Client: An arginine sits beside a tryptophan on one strand of my target, a quercetin dioxygenase-like cupin family protein from Nonomuraea. What does an antibody Fv need to fit that site?

The target sequence: MTEHGDIQMLQVDEVEAVEVATGIVRRGLPVTEWARGWMYDFAPGAEWPEVDVHEGEERYYVVSGEFIDNGRRLGPGSYVVFAPGSAHRPRTETGARMLGISILPR

The starting design: VH: QVQLVQSGAEVKKPGASVKVSCKAFGYKISAYDMHWVRQAPGQGLEWVGWILHIGNLTKYAQKFQGRVTMTRDTSISTAYMELSRLRSDDTAVYYCARNNYLKHSDWLDVWGQGTMVTVSS VL: DIQMTQSPSSVSASVGDRVTIACRASQDIYRFLNWYQQRPGKAPQLLIYAASKLQSGVPSRFSGSGSGTDFTLTINSLQPEDFATYYCQQSLGMPFTFGGGTKLEIK

Predicted structure:
């Protein structure tokens, strides 16, 4: 990471992964007063352990593989925006990776 | 099991510096951010600062800016807080606390036992 | 900075009582509110995160509710080990800020 004022840089794959549920690992990305980023990797067959209700706006971009979420199949390049109060329970059959952005309320 | 073990109590004179250590067991400190929180005798909890789990990005409460430095050494699973130019109102128990998180939510799920720092003339 | 105001500052109660503790934020913090218990001479321990989610190992007699600016910690059927000081803490942004604490004392 770089620490020169307002710029933070990193390689996502160098960030330590943390298992947050069976078959799901998370890489926490830099936080600002406006947003937090995260990278999730789902192993084949993984499913979020319960319905995930969003406290704030969330977005994700499918980097690789395919997610099944709210009745839709979402392949690479899919971009999804979740308003506060929205809910989903994403899963994958084949494995998938998403880049997520959690927008902090102001 | 996850545990944070802090260095022992310190007695310092005004103007000195103190460096408190916080050793992590049962998890990798490169996976979670760390906070430092202090509590003066008989008082509430006061946030001192935070260090990002990777790299050197830090944020400190305004009253400590310029006097506190937070670091870590991942090779020995240890976080540090150094407070300089100590004065009597820095007398407090200093806690390290692990930042667990999910999406927007952050919480301090594991705390060290605390390190008493006494500053007396 | 987001100011957190707890009330009351102290409560006297008996074993078996139901106690509620209030926490108010100076701005909308959505559900980004945590509760900690601190027994005398000990480090704080997490009870509730994200306003209402119980930390693993915390007895079900503890519950949290609220969103926005007003939050409540409820302890049903107080036990002797519940006599401690309780702190709320907002996690919307840094600096993380704590309420002034509520000391729960035996009547």
């Amino acid at each position: 990471m770089t620490e020169h004022g307002d710029i933070q840089m990193l390689q996502v794959d160098e960030v330590e992964a943390v298992e947050v549920a069976t078959g799901i690992v998370r890489r926490g990305l830099p936080v600002t007063e406006w947003a937090r980023g995260w990278m999730y990797d789902f192993a084949p067959g993984a499913e979020w352990p319960e319905v995930d209700v969003h406290e704030g706006e969330e977005r994700y971009y499918v980097v690789s593989g395919e997610f099944i979420d709210n009745g839709r199949r979402l392949g690479p390049g899919s971009y999804v925006v979740f308003a506060p109060g929205s809910a989903h329970r994403p899963r994958t059959e084949t494995g998938a990776r998403m880049l997520g952005i959690s927008i902090l309320p102001r | 099991q996850v545990q944070l073990v802090q260095s022992g109590a310190e007695v310092k004179k005004p103007g000195a510096s103190v460096k408190v250590s916080c050793k992590a067991f049962g998890y990798k400190i490169s996976a979670y951010d760390m906070h430092w929180v202090r509590q003066a005798p008989g008082q509430g909890l006061e946030w001192v600062g935070w260090i990002l789990h990777i790299g050197n990005l830090t944020k400190y409460a305004q009253k400590f800016q310029g006097r506190v430095t937070m670091t870590r050494d991942t090779s020995i699973s240890t976080a540090y807080m150094e407070l300089s130019r100590l004065r009597s109102d820095d007398t407090a128990v200093y806690y390290c606390a692990r930042n667990n998180y999910l999406k927007h939510s952050d919480w301090l799920d594991v705390w060290g036992q605390g390190t008493m720092v006494t500053v007396s003339s | 900075d987001i100011q957190m105001t707890q009330s009351p500052s102290s409560v006297s109660a008996s074993v078996g009582d139901r106690v509620t503790i209030a926490c108010r934020a100076s701005q909308d913090i959505y559900r980004f509110l945590n509760w900690y218990q601190q027994r005398p001479g000990k480090a704080p321990q997490l009870l509730i995160y994200a306003a209402s989610k119980l930390q693993s190992g915390v007895p079900s007699r503890f519950s949290g509710s609220g969103s926005g600016t007003d939050f409540t910690l409820t302890i049903n059927s107080l036990q002797p080990e519940d006599f401690a000081t309780y702190y709320c803490q907002q996690s919307l942004g840094m600096p993380f800020t704590f309420g002034g604490g509520t000391k729960l004392e035996i009547k």

Consultant: That arginine is Arg36, with Trp38 and Arg26 nearby. The site also includes acidic residues and a hydrophobic stretch around Pro30. HC and LC mark the binder's heavy and light chains, unprefixed residues are the target's, and numbering runs sequentially along each chain. The structures and every shift in binding are computed predictions, unchecked by experiment.

Client: How does the first trial, HC Y101W, fare?

Consultant: It far outperforms the start in silico and becomes the best design so far. In CDR-H3, tryptophan gives up tyrosine's side-chain hydrogen bonds to Arg26 and Gly28 but keeps the backbone bond to Arg26. It rests against both arginines and now also Gly28 and Trp38, suggesting that a broad ring is worth more here than a hydroxyl.

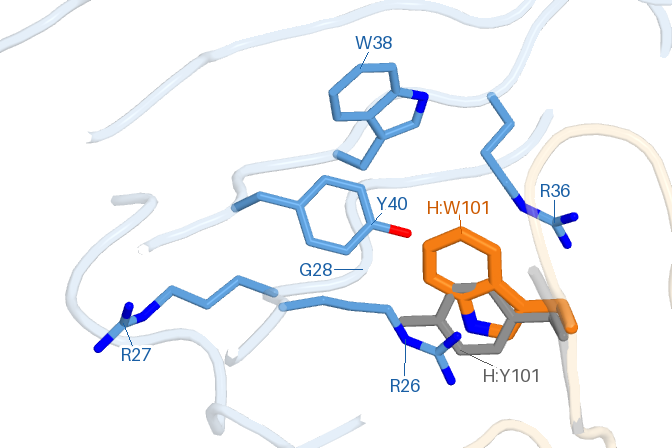
HC Y101W among target Arg26, Gly28, Arg36 and Trp38, with the old side chain gray, the new one orange and target residues blue. Throughout, dashed lines are the polar contacts of just the one model drawn; the text counts only contacts that most of the models share.

Client: What about HC A31L?

Consultant: It underperforms badly in silico. This CDR-H1 alanine lies against Glu16, and with leucine no reliable complex is predicted. There may be room only for a small side chain.

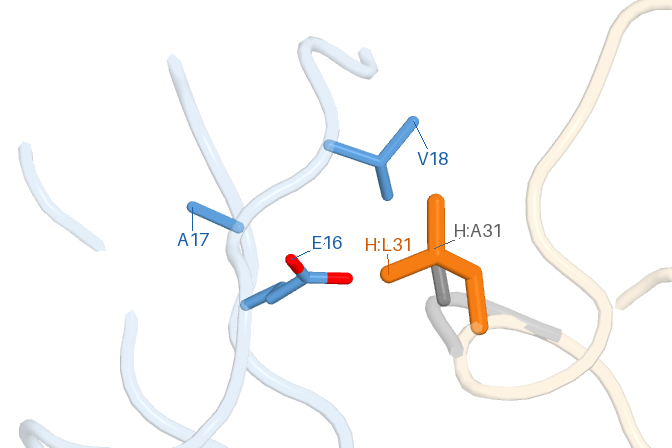
HC A31L beside target Glu16, Ala17 and Val18.

Client: And HC K28E?

Consultant: In silico, it underperforms. Glutamate still touches Glu16, but the lysine's salt bridge gives way to like charges, the probable cause. A new bridge from LC Lys53 to Glu50 does not compensate.

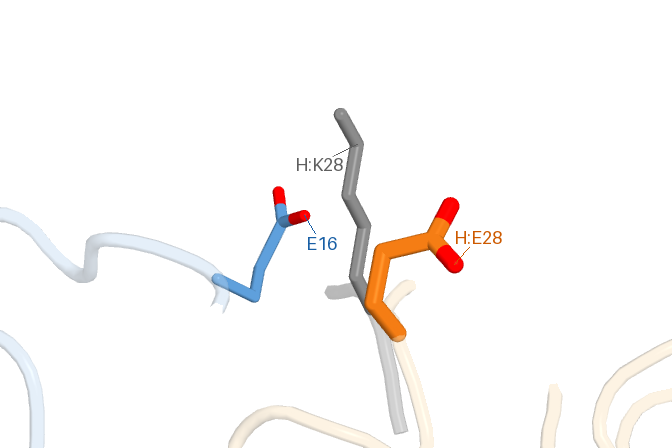
HC K28E beside target Glu16.

Client: What comes of HC W101F + HC K103S + LC K53Y?

Consultant: The trio underperforms heavily in silico, with no dependable placement on the target. It shrinks the ring at HC 101 and removes the charge that HC Lys103 pairs with Asp52 and Glu58, while LC Lys53 has no steady contact to lose. The blame cannot be divided.

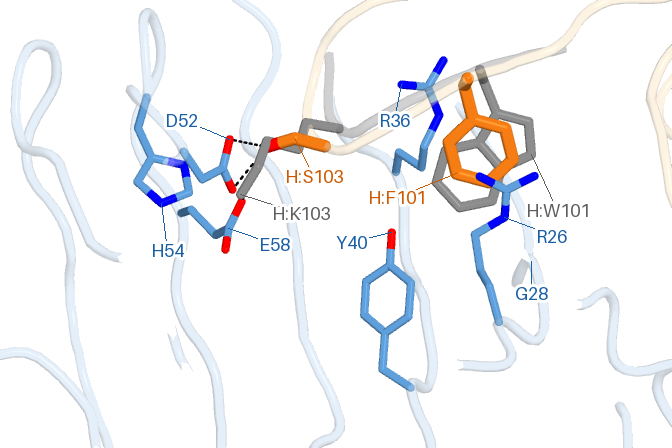
HC W101F + HC K103S near target Arg26, Arg36, Asp52 and Glu58.

Client: How about HC H53S?

Consultant: This underperforms by a wide margin in silico. The CDR-H2 histidine sits against Gly28 and hydrogen-bonds to its backbone, whereas serine leaves the complex uncertain. It is presumably too short to do both jobs.

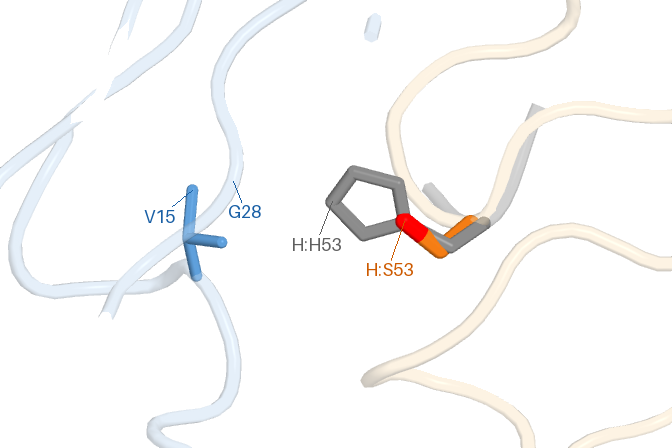
HC H53S, laid onto the earlier design's pose, near target Val15 and Gly28.

Client: What does HC H104E + HC S105R do?

Consultant: It outperforms the best design so far in silico, and both mutations are kept. HC Glu104 trades histidine's contacts around Gly56 and Ser102 for a hydrogen bond to the Glu55 backbone. Where serine only grazes Arg36, HC Arg105 forms a salt bridge with Asp52 and bonds to the Val53 backbone. A long cation plausibly suits this acidic stretch.

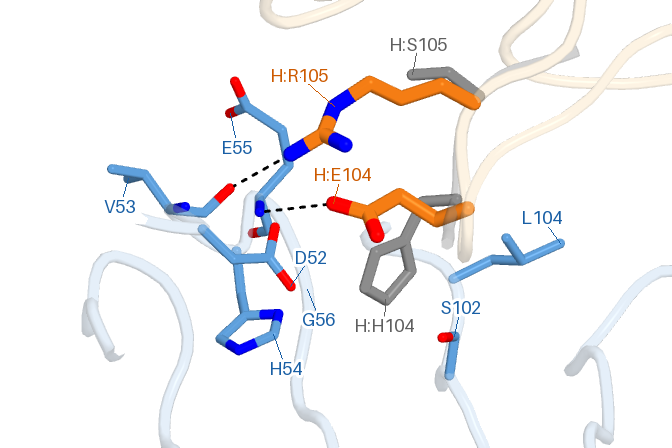
HC H104E + HC S105R near target Asp52, Val53, Glu55 and Gly56.

Client: And HC I54V + HC L57N + HC K103G?

Consultant: Together they outperform in silico and are carried forward. HC Val54, like isoleucine, only brushes Leu10 and Val15, and HC Asn57 adds a hydrogen bond to its contact with Gln8. HC Gly103 keeps the backbone bond to Arg36 but loses lysine's aromatic contacts and its bridges to Asp52 and Glu58. Those bridges appear dispensable here, perhaps because HC Arg105 already pairs with Asp52, but no single mutation can be credited.

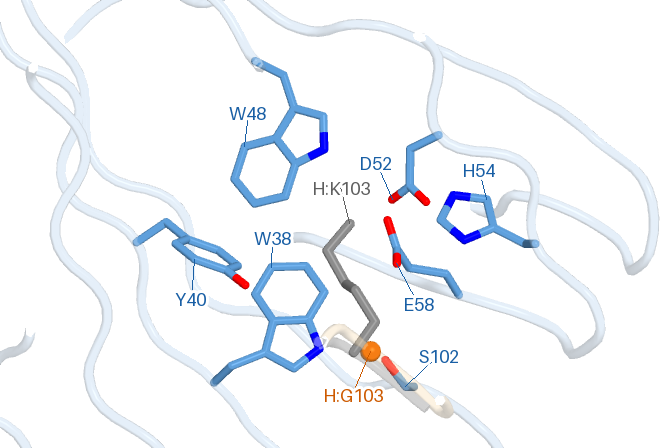
HC K103G near target Trp38, Trp48, Asp52 and Glu58.

Client: Where does HC S30I + HC H53E land?

Consultant: It strongly underperforms in silico. HC Ile30 touches Glu16 without serine's hydrogen bond, and HC Glu53 scarcely reaches Gly28, losing histidine's bond there. Either loss could matter.

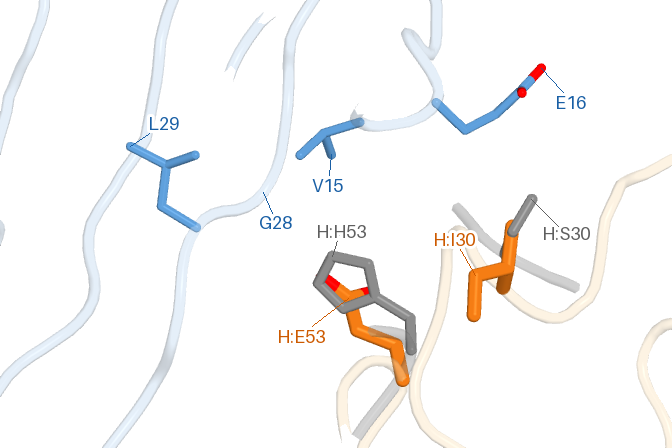
HC S30I + HC H53E near target Glu16 and Gly28.

Client: What about HC Y32N + HC L102S + LC K53R?

Consultant: In silico, this set underperforms severely. HC Asn32 loses tyrosine's contact with Val18, and HC Ser102 retains little of leucine's with Trp48. Since LC Arg53 preserves the bridge to Glu50, lost hydrophobic contact is the likelier cause.

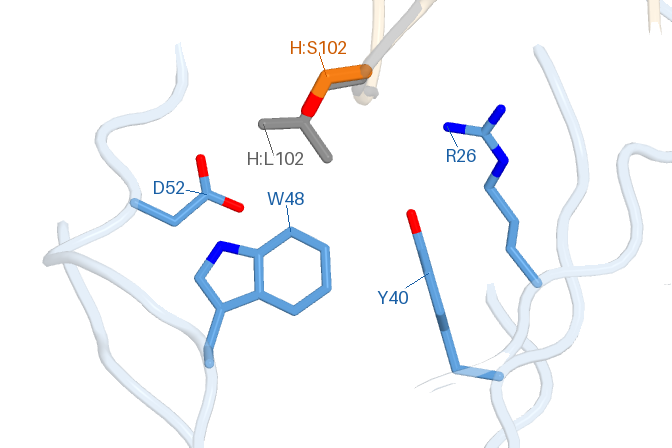
HC L102S near target Arg26, Tyr40 and Trp48.

Client: What happens with the reversion HC E104H?

Consultant: It underperforms in silico. Histidine returns to Gly56, Ser102 and Leu104, giving up glutamate's contacts with Glu55 and Pro105. This trial isolates glutamate as preferable in the current design, possibly for its bond to the Glu55 backbone.

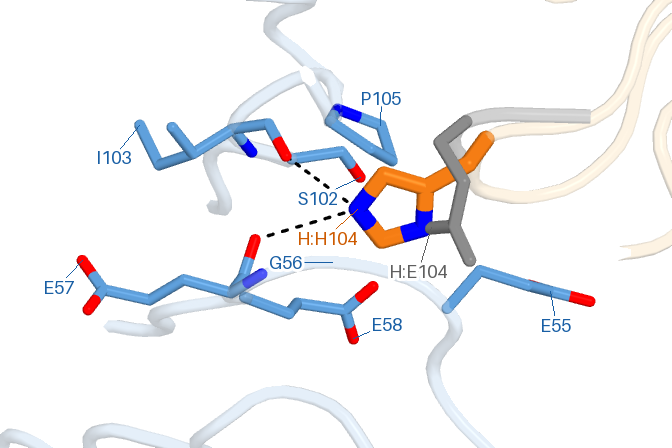
HC E104H near target Glu55, Gly56, Ser102 and Pro105.

Client: And HC K28Y + HC W101E + HC G103L?

Consultant: The combination greatly underperforms in silico, and no trustworthy complex emerges. It removes the charge facing Glu16 and the ring against the arginines, and adds bulk where glycine bonds to Arg36. Any of these could be responsible.

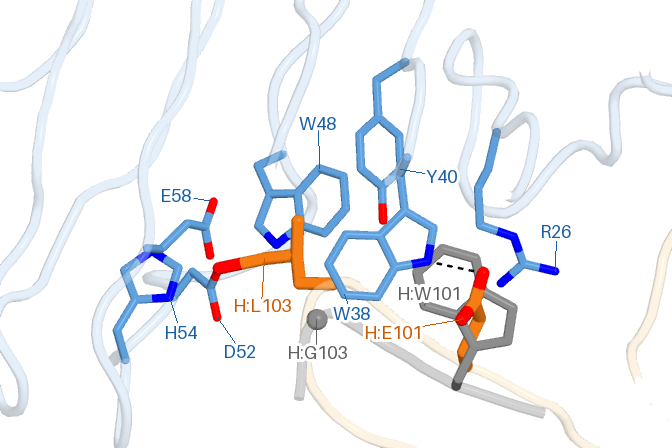
HC W101E + HC G103L near target Arg26, Trp38 and Trp48.

Client: How does HC K28Y + HC W50V + HC H53L compare?

Consultant: It underperforms sharply in silico. HC Tyr28 touches Glu16 without a salt bridge, HC Val50 loses tryptophan's contact with Val31, and HC Leu53 cannot make histidine's hydrogen bond to Gly28. Their separate costs are unknown.

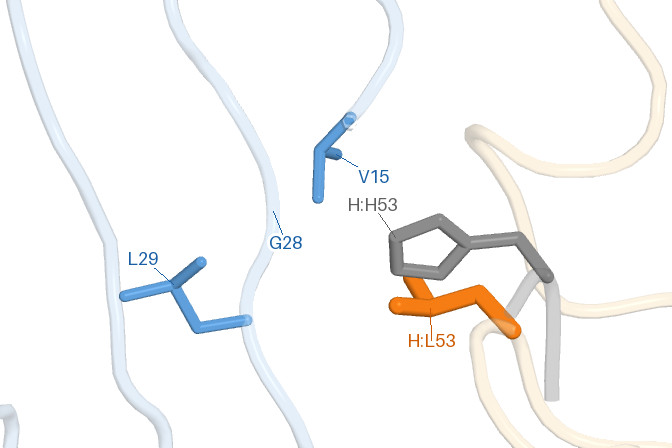
HC H53L near target Val15, Gly28 and Leu29.

Client: What of HC L52I?

Consultant: It is about level in silico and is not kept. Both isomers lie against Pro30, so moving the branch seems to offer nothing new.

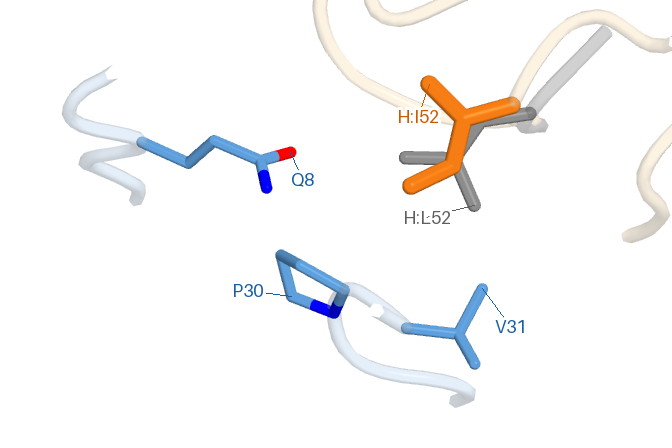
HC L52I near target Gln8, Pro30 and Val31.

Client: And LC R31K?

Consultant: The two roughly tie in silico, so arginine stays. Lysine makes fainter contact with Glu55, suggesting that this CDR-L1 contact carries little weight.

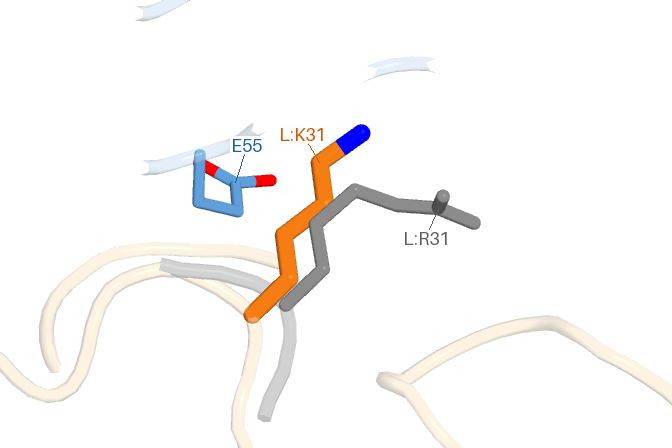
LC R31K beside target Glu55.

Client: How does HC L52M do?

Consultant: It outperforms in silico and becomes the best design so far. Methionine keeps leucine's contact with Pro30 and adds Val31, while HC Val54 settles against Val15 and Pro30. A flexible, unbranched chain probably follows this hydrophobic surface better than leucine or isoleucine.

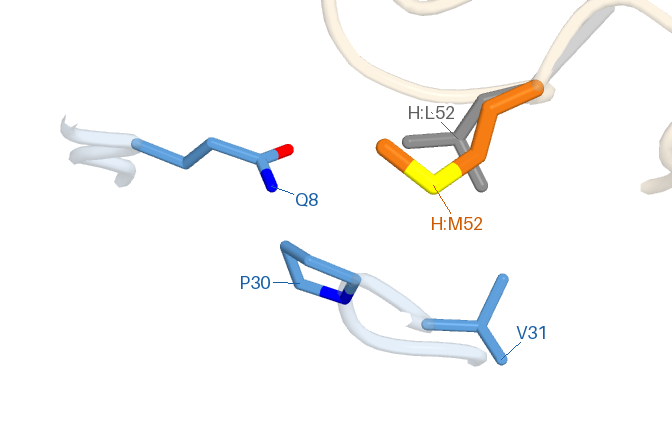
HC L52M near target Gln8, Pro30 and Val31.

Client: What about HC L102V + LC R31H?

Consultant: Little changes in silico, and neither is adopted. HC Val102 meets Trp48 as leucine does. LC His31 hydrogen-bonds to Glu55, which arginine only skims, yet the pair brings no net gain.

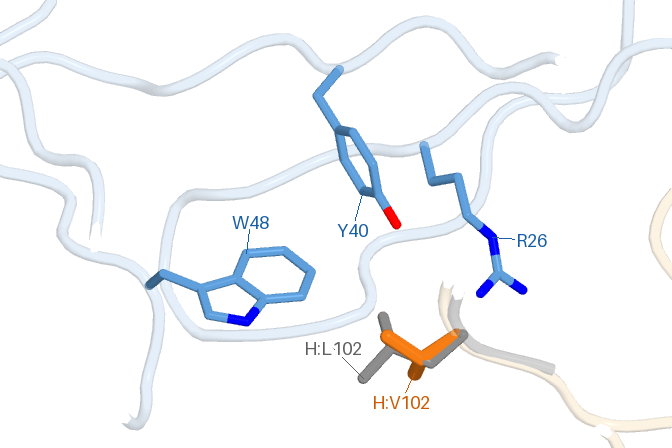
HC L102V near target Arg26, Tyr40 and Trp48.

Client: And HC M52Y + LC Y30H?

Consultant: That pair underperforms by a long way in silico. HC Tyr52 keeps Pro30 and bonds to the Leu29 backbone but loses Val31, while HC Val54 leaves Leu10 and Val15. LC His30 retains tyrosine's contacts with Glu55 and Pro105. The rigid ring at HC 52 is thus the likelier cause, though the trial does not isolate it.

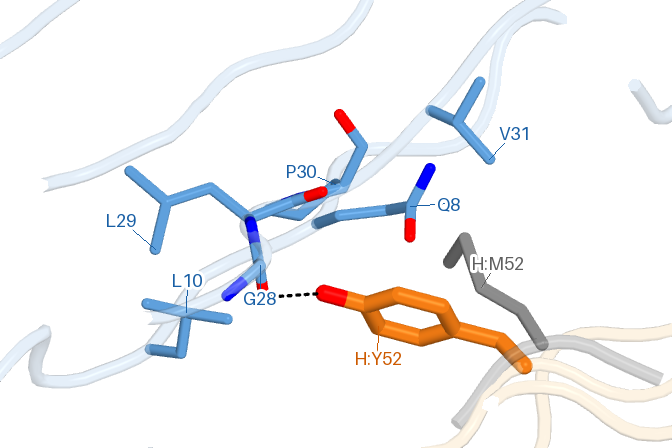
HC M52Y near target Leu10, Leu29, Pro30 and Val31.

Client: Which design is best overall?

Consultant: The one carrying HC L52M + I54V + L57N + Y101W + K103G + H104E + S105R, with LC unchanged. It far outperforms the start in silico, and its interface is predicted with confidence.

Its sequence: VH: QVQLVQSGAEVKKPGASVKVSCKAFGYKISAYDMHWVRQAPGQGLEWVGWIMHVGNNTKYAQKFQGRVTMTRDTSISTAYMELSRLRSDDTAVYYCARNNWLGERDWLDVWGQGTMVTVSS VL: DIQMTQSPSSVSASVGDRVTIACRASQDIYRFLNWYQQRPGKAPQLLIYAASKLQSGVPSRFSGSGSGTDFTLTINSLQPEDFATYYCQQSLGMPFTFGGGTKLEIK

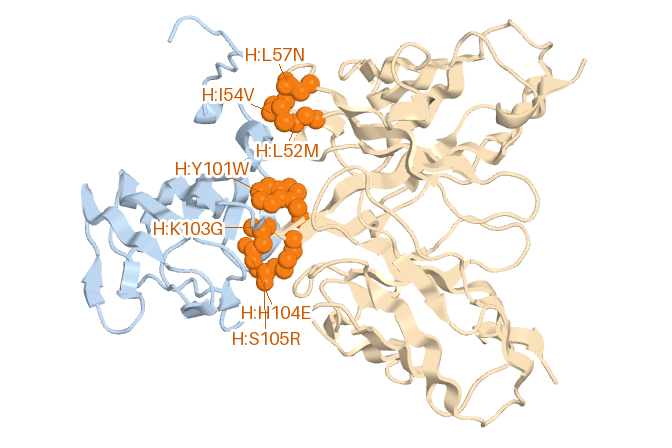
The whole final complex, with the target pale blue, the binder pale orange and side chains that differ from the start as orange spheres.

Client: So what does this target want from a binder?

Consultant: In CDR-H3, the predictions favor tryptophan at HC 101 against Arg26, Arg36 and Trp38, an aliphatic residue at HC 102 on Trp48, and glutamate at HC 104 by the Glu55 backbone. HC Gly103 and the HC Arg105 bridge to Asp52 are supported only in combinations. Elsewhere they favor a positive charge at HC 28 for Glu16, a small residue at HC 31, flexible methionine at HC 52 over Pro30 and Val31, and histidine at HC 53 for the Gly28 backbone. HC Asp106 pairs with Arg36 and LC Phe32 covers Pro105, though neither is varied, while LC 31 tolerates change.

The predictions argue against an acid at HC 28, bulk at HC 31 and replacing HC His53. On the weaker evidence of combined mutations, they also disfavor a ring at HC 52 and shrinking the aromatics at HC 32, 50 and 101.